# Minibinder substitutions against an actinomycete polyketide cyclase

Target, a polyketide cyclase from Actinomycetes (possibly one domain of it): MTANGREPMATVAGHLTAPPDAVAGLVLKVFAGPAEGDNLVLFQDLAGGGPLSGGPGRFVLTYPGGRLTVEVDLERRTVAAQGGWWYRGEYTVSPAEDDGTILTLRVYNVAGPGSRWAVPLANRFFRGFDDRTRAGFGAMLSELGGRLGCETRLL

Starting minibinder, 93 residues: MKTLHERLRELFAQVESEGDPEEVLRNKAEQFIDDSEEMQEVLEIFIDAGADPDEAADLFMDWYLGEKIFPGPAARELLKFMAEEILKRRRRQ

Modelled complex:
């Protein structure tokens, strides 16, 4: 399921000093099999999950208590992760004005018709979603910097 | 004062470390519902939006994907049982 024609609920971006081809080569590499090593780097911190199945552009990671749909669009340089109900996170690799890279996360509410309302209402009780999304993105960005041997900065 | 999110994370950590049997998880779910009007209100919002208990649990699990946090399978069952408890209480009105 793609975005429902609405603006993202959250947008977070980071800068990496590595060139875009290097960043894309790391974060867009998704293939069937164990989510380890070079496979699905953005979500390996879910280590202990089951392997990815499917492909080449759409995969399912099954783990105890859930599953995650992963979609890769190499032309748009985008990898997306989608949960079981409403959450879709899209990560896009784009060139920065310097020789570096911008990695952007856009979070969408993809709940079906008639149920989409529940997410913003529930967010009143789960204050800090934006801050926690930003913090999680920052931690992932730092890990990417380590893998690429480059500097990173949360924007 | 702790937010609902903070209280849930503490409970998730507890149930994942203890390995509680289903009956204990159901009791903890009922007690958390009794102790949290906010959780009751959130679950009623999800149920009114058409979520069954498995979908309500997924809705919370989806909340944590942005933080790259996976609370665990016992936490998911706990959330499911909380939603079941709300449905049971609605039928008794």
């Amino acid at each position: 399921m793609t975005a429902n024609g609405r603006e993202p609920m959250a947008t977070v971006a980071g800068h990496l000093t590595a060139p875009p081809d290097a960043v894309a080569g790391l974060v867009l590499k998704v293939f069937a099999g164990p989510a380890e090593g070079d496979n699905l780097v953005l979500f390996q911190d879910l280590a202990g999950g089951g392997p990815l199945s499917g492909g080449p552009g759409r995969f399912v990671l099954t783990y105890p208590g859930g599953r995650l749909t992963v979609e890769v669009d190499l032309e748009r340089r985008t990898v997306a992760a989608q949960g079981g109900w409403w959450y879709r996170g899209e990560y896009t690799v784009s060139p920065a004005e310097d020789d570096g890279t911008i990695l952007t996360l856009r979070v969408y509410n993809v709940a079906g018709p008639g149920s989409r309302w529940a997410v913003p209402l529930a967010n009143r009780f789960f204050r800090g979603f934006d801050d926690r999304t930003r913090a999680g993105f920052g931690a992932m960005l730092s890990e990417l910097g380590g893998r690429l041997g480059c500097e990173t900065r949360l924007l | 004062m702790k937010t609902l999110h903070e209280r849930l994370r503490e409970l998730f950590a507890q149930v994942e470390s203890e390995g509680d049997p289903e009956e204990v998880l159901r009791n903890k779910a009922e007690q958390f519902i009794d102790d949290s009007e906010e959780m009751q209100e959130v679950l009623e919002i999800f149920i009114d939006a058409g979520a069954d208990p498995d979908e309500a649990a997924d809705l919370f699990m989806d909340w944590y994907l942005g933080e790259k946090i996976f609370p665990g399978p016992a936490a998911r069952e706990l959330l499911k049982f909380m939603a079941e408890e709300i449905l049971k209480r609605r039928r008794r009105q």

The site includes a largely hydrophobic, mostly helical stretch of the target from W117 to F129, with R132 just beyond. Beside it lie the target's G83 to Y87 segment, which offers both aromatic rings and backbone hydrogen bonding groups, and its Y63 to G65 loop. The binder meets the helical stretch with helices 1, 3 and 4, the segment with helix 4, and the loop with F70, P73 and R76.

All structures and effects here are predicted by a model, and none comes from a binding measurement. Each mutant is made from the parent, the best design at that point, and compared with it.

## Helix 4 and the start of helix 5

T3->S + L59->F gives a predicted gain over the starting design. Binder position 3 has no stable contact with the target as either residue. The binder's L59 rests on target W85 and W86 and forms a backbone hydrogen bond to W86; phenylalanine keeps all of this and also reaches target V119 and A122. The larger ring plausibly fills space between the tryptophans and the target helix, although the two substitutions are not tested separately. Both are carried forward.

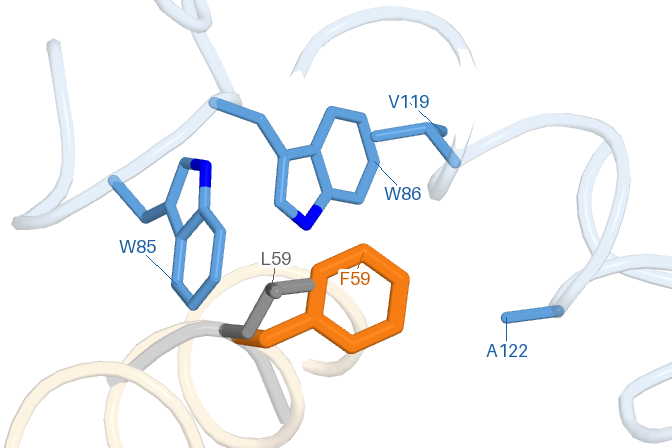
Binder L59->F beside target W85, W86, V119 and A122, with the old side chain in gray, the new one in orange and target residues in blue. The close-ups each come from a single predicted structure, whose polar contacts are dashed; a bond that most other predictions lack is treated as absent in the text.

With R76->Q, predicted affinity falls. Like the arginine, glutamine lies against target G65 and hydrogen bonds to its backbone. Elsewhere, binder A51 loses contact with target W85, but the local contacts do not explain the result. The parent keeps R76.

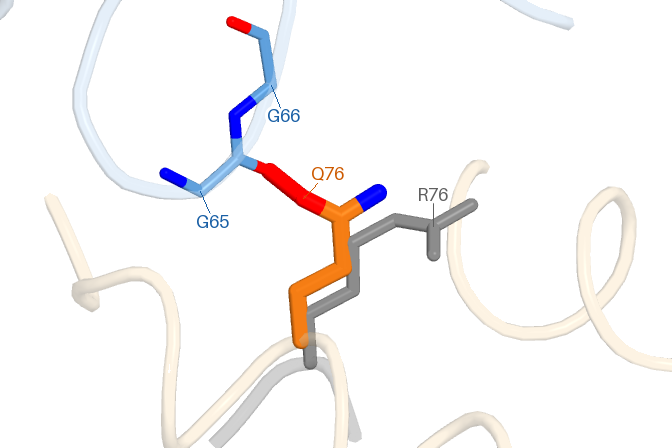
Binder R76->Q near target G65 and G66.

L65->A + R76->K comes out behind in the prediction. The binder's L65 sits against target L68 and Y87, whereas alanine only grazes target Y63 and L68. Lysine lacks the arginine's hydrogen bond to the backbone of target G65 and hardly reaches that residue. Either the reduced hydrophobic packing or the missing bond could account for the loss, and neither substitution is kept.

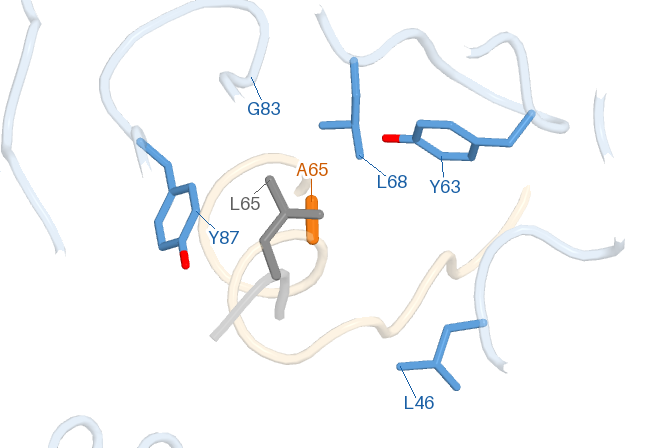
Binder L65->A among target L46, Y63, L68 and Y87.

Predicted affinity is lower for W63->V. In the parent, this tryptophan lies among target W86, F126 and F129 and hydrogen bonds to target N123. Of these partners, valine retains only W86. A short, branched side chain seems unable to span this aromatic cluster, and it has no counterpart to the indole NH as a hydrogen bond donor. W63 stays in the parent.

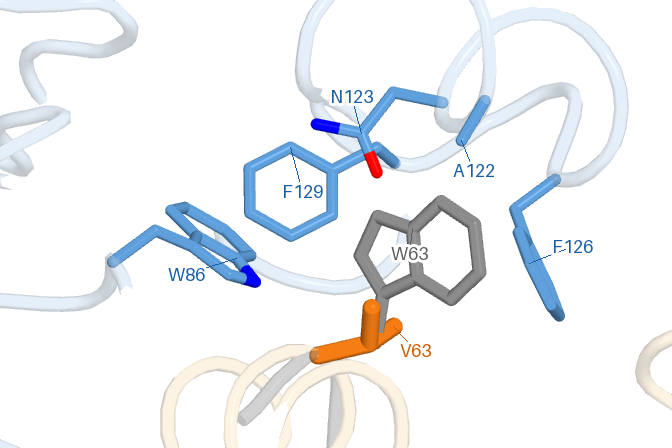
Binder W63->V with target W86, N123, F126 and F129.

## Helix 3 and the target's helical stretch

I45->L + D48->Y is computed to be unfavorable. The binder's I45 touches target W117, A118, L121 and F125; leucine keeps W117 and L121 and adds A122, but gives up A118 and F125. Tyrosine at binder position 48 settles against target W117, which the aspartate only brushes. Isoleucine's shape may suit this surface better, though the tyrosine could also carry a cost. The parent is unchanged.

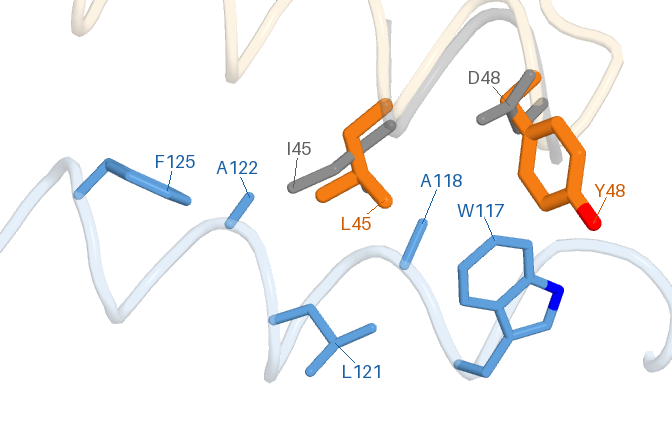
Binder I45->L + D48->Y along target W117, A118, L121, A122 and F125.

## Helix 4 and the loop that follows

D62->S + W63->F produces a large predicted loss. The binder's D62 hydrogen bonds to the backbone of target G84, W85, W86 and Y87, as a carboxylate can when backbone NH groups converge on it. Serine stays in contact with target W86 and Y87 but makes none of those bonds. Phenylalanine at binder position 63 preserves the aromatic contacts and loses the hydrogen bond to target N123. The missing hydrogen bonds are a likely cause, with each position's share unknown, and the mutant is dropped.

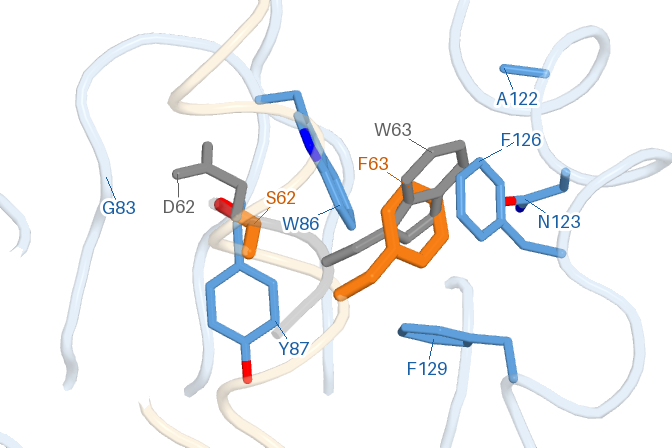
Binder D62->S + W63->F with target G83, W86, Y87, N123, F126 and F129.

With F70->Y, predicted affinity rises. The phenylalanine contacts target A47, Y63 and P64. Tyrosine remains against target Y63 and hydrogen bonds to the backbone of P64, while binder R76 loses its bond to target G65. The added hydroxyl appears to let one side chain serve both the aromatic and the polar parts of this target loop. This mutant becomes the parent.

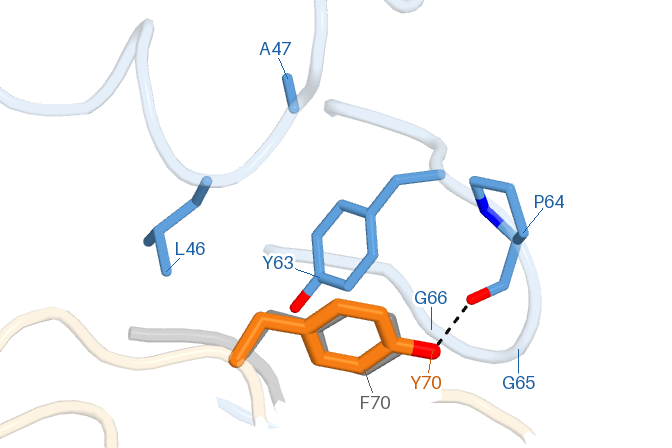
Binder F70->Y beside target A47, Y63, P64 and G65.

D62->E + K68->R comes out ahead in the prediction. Glutamate preserves the backbone hydrogen bonds from target G84 through Y87 and adds packing against W85. At binder position 68, arginine retains the lysine's bond to the backbone of target L42 and its contact with M140. It also exchanges target Y91 for F43 and gains a hydrogen bond to the backbone of G136.

Elsewhere, binder V42 and I45 gain contact with target A122, and binder H5 loses its hydrogen bond to target R132. The longer acid may seat the binder more closely, and a guanidinium group can bridge separate backbone carbonyls, but neither substitution can be credited alone. Both pass into the new parent.

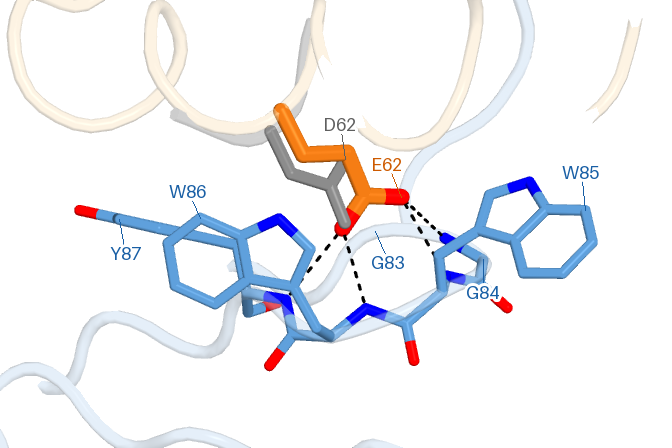
Binder D62->E against target G83, G84, W85, W86 and Y87.

For F60->Y + E62->L, predicted affinity is much lower. Binder position 60 touches target F126 with either ring. Leucine at binder position 62 finds hydrophobic contact with target L68 and Y87, but the backbone hydrogen bonds to G84 through Y87 disappear. Together with the serine mutant, this suggests that the segment needs a carboxylate, although both mutants carry a second substitution. The parent retains F60 and E62.

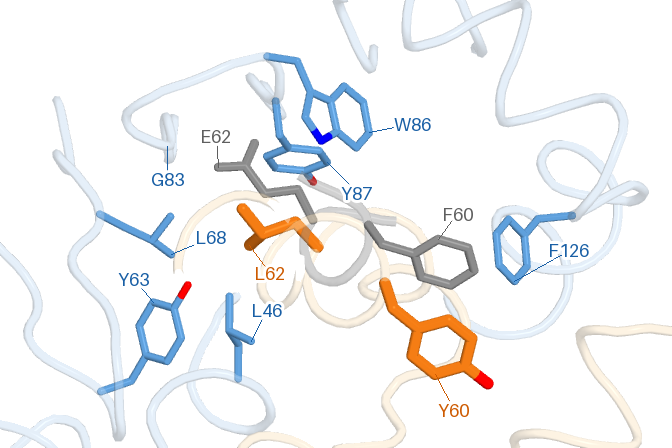
Binder F60->Y + E62->L with target L68, G83, W86, Y87 and F126.

## Helix 1 and the loop before helix 4

Under H5->Q + D52->N, predicted affinity falls sharply. The binder's H5 lies against target F126 and R132; glutamine keeps F126, leaves R132 and hydrogen bonds to the backbone of target R127. Binder position 52 has no lasting target contact either way, though the substitution removes a negative charge. Binder V42 and I45 also lose target A122, which hints at a shift of helix 3. These contacts do not readily explain so large a loss, and the mutant is set aside.

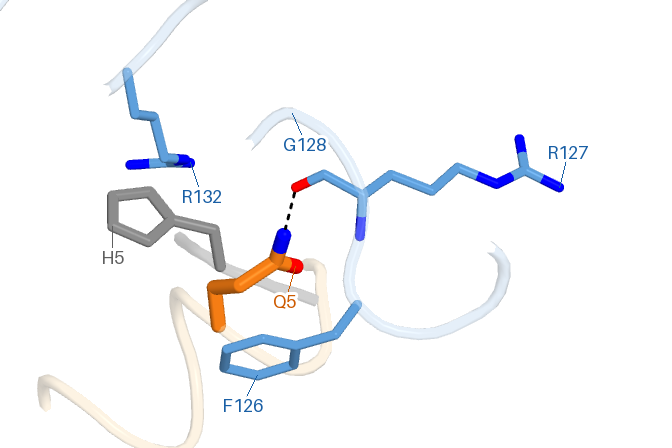
Binder H5->Q near target F126, R127, G128 and R132.

## Along helix 4 to position 70

E62->D + Y70->F, which restores the starting residues at both positions, gives a predicted loss. Aspartate makes the same backbone hydrogen bonds as glutamate, while phenylalanine keeps target Y63 and G65 but loses P64. Binder V42 and I45 again part from target A122. The result agrees with the earlier predicted preference for tyrosine at binder position 70, but leaves open whether glutamate itself is preferred to aspartate. E62 and Y70 remain in the parent.

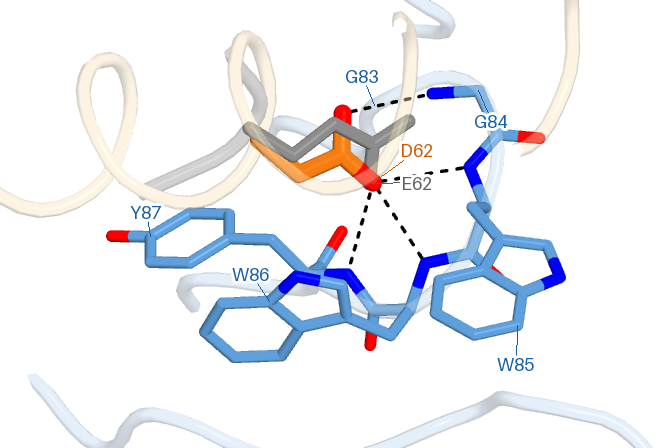
Binder E62->D against the target segment from G83 to Y87.

E67->W is computed to be unfavorable. The binder's E67 forms a salt bridge with target R132. Tryptophan spreads across target F126, F129, R132 and T133 but cannot pair with the charge, and binder L4 and L8 lose contact with target F126. The added surface apparently fails to make up for the ion pair and the disturbed packing of helix 1, and the parent keeps E67.

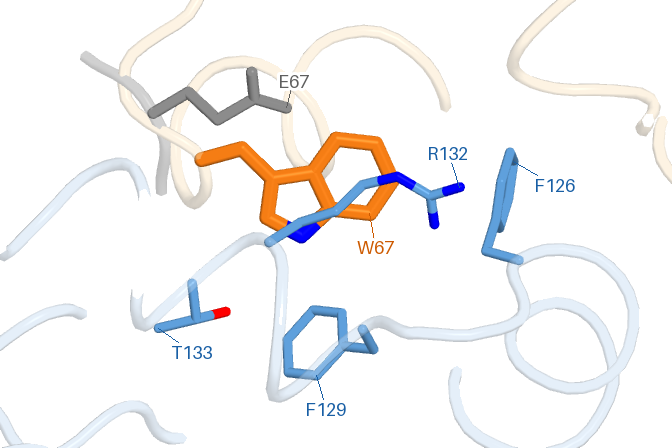
Binder E67->W with target F126, F129, R132 and T133.

L65->T comes out far behind in the prediction and is not retained. Threonine still touches target L68 and Y87, so the partners alone do not explain the size of the loss. It is shorter and more polar than leucine, and its beta branching is less suited to a helix, which may make it more disruptive than alanine. A change in seating would fit the lost contacts of binder V42 and I45 with target A122, and of binder E55 with target W85.

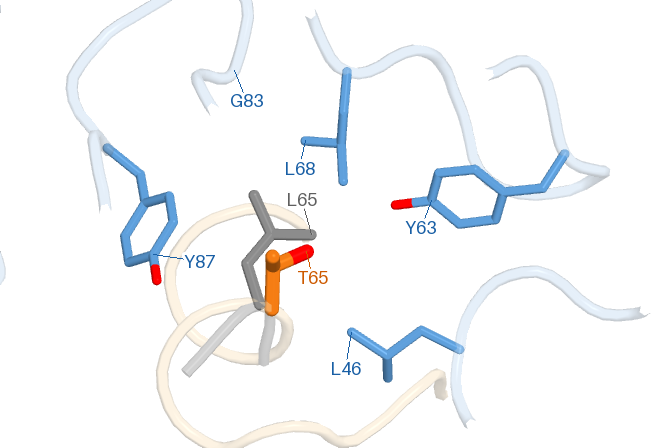
Binder L65->T among target L46, Y63, L68 and Y87.

For E16->D + E67->W, predicted affinity is lower than the parent's. Binder position 16 makes no consistent target contact with either acid. The tryptophan again trades the salt bridge to target R132 for broader contact around F126, F129 and T133. Since E67->W is a predicted loss by itself, it probably accounts for this one, with no sign of rescue by E16->D. Neither is carried forward.

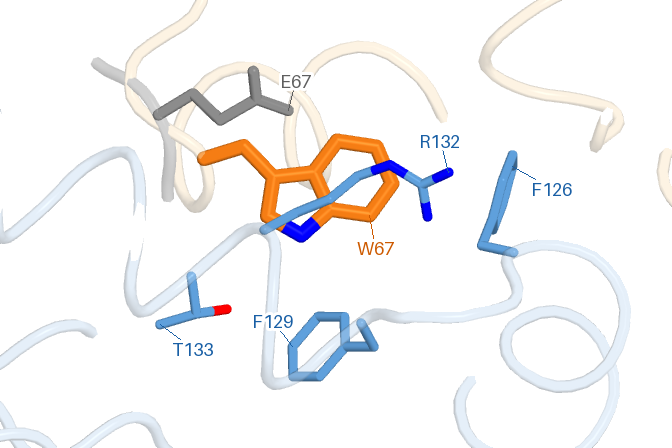
Binder E67->W beside target F126, F129, R132 and T133.

F59->H + L65->M is computed to be strongly unfavorable. Histidine retains target W85 but loses the phenylalanine's contacts with W86 and V119, along with the backbone hydrogen bond to W86. Methionine keeps target L68 and Y87 and extends to L46. The contacts point toward the smaller, polar ring as a poor match for a hydrophobic patch, though the flexible methionine may contribute too. The parent stands.

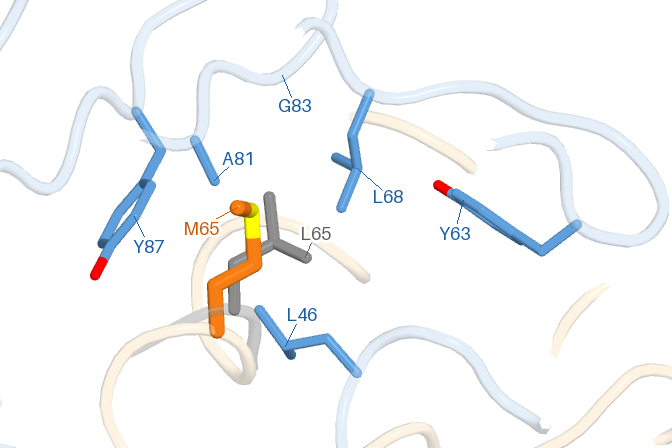
Binder L65->M among target L46, Y63, L68, A81 and Y87.

## The whole interface

The best design overall carries T3->S + L59->F + D62->E + K68->R + F70->Y. Its predicted affinity is much higher than that of the starting design, and its interface is modelled with confidence.

Final sequence: MKSLHERLRELFAQVESEGDPEEVLRNKAEQFIDDSEEMQEVLEIFIDAGADPDEAADFFMEWYLGERIYPGPAARELLKFMAEEILKRRRRQ

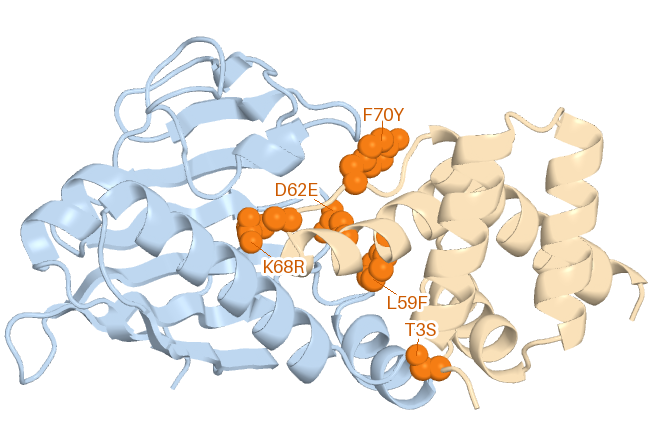
The final complex, with the target in pale blue, the binder in pale orange and side chains that differ from the start as orange spheres.

The predictions favor an interface built around binder helix 4. Position 62 is best served by a carboxylate that bonds to the target backbone from G84 to Y87. Around it, the favored binder residues are large and hydrophobic: F59 between the target's tryptophans and V119, W63 in the aromatic cluster with a hydrogen bond to target N123, and L65 against target L68 and Y87.

Further out, the predictions favor binder E67 paired with target R132, and a tyrosine at binder position 70 on the target's Y63 to G65 loop. Arginine is preferred to glutamine at binder position 76. Binder H5, I45 and R68 also belong to the favored design, although, as with positions 59 and 62, the evidence comes only from paired substitutions.

The predictions argue against removing the acid at binder position 62, shrinking W63, or placing polar side chains at 59 or 65. They also disfavor trading the salt bridge at binder position 67 for a bulky ring, even one that touches more of the target.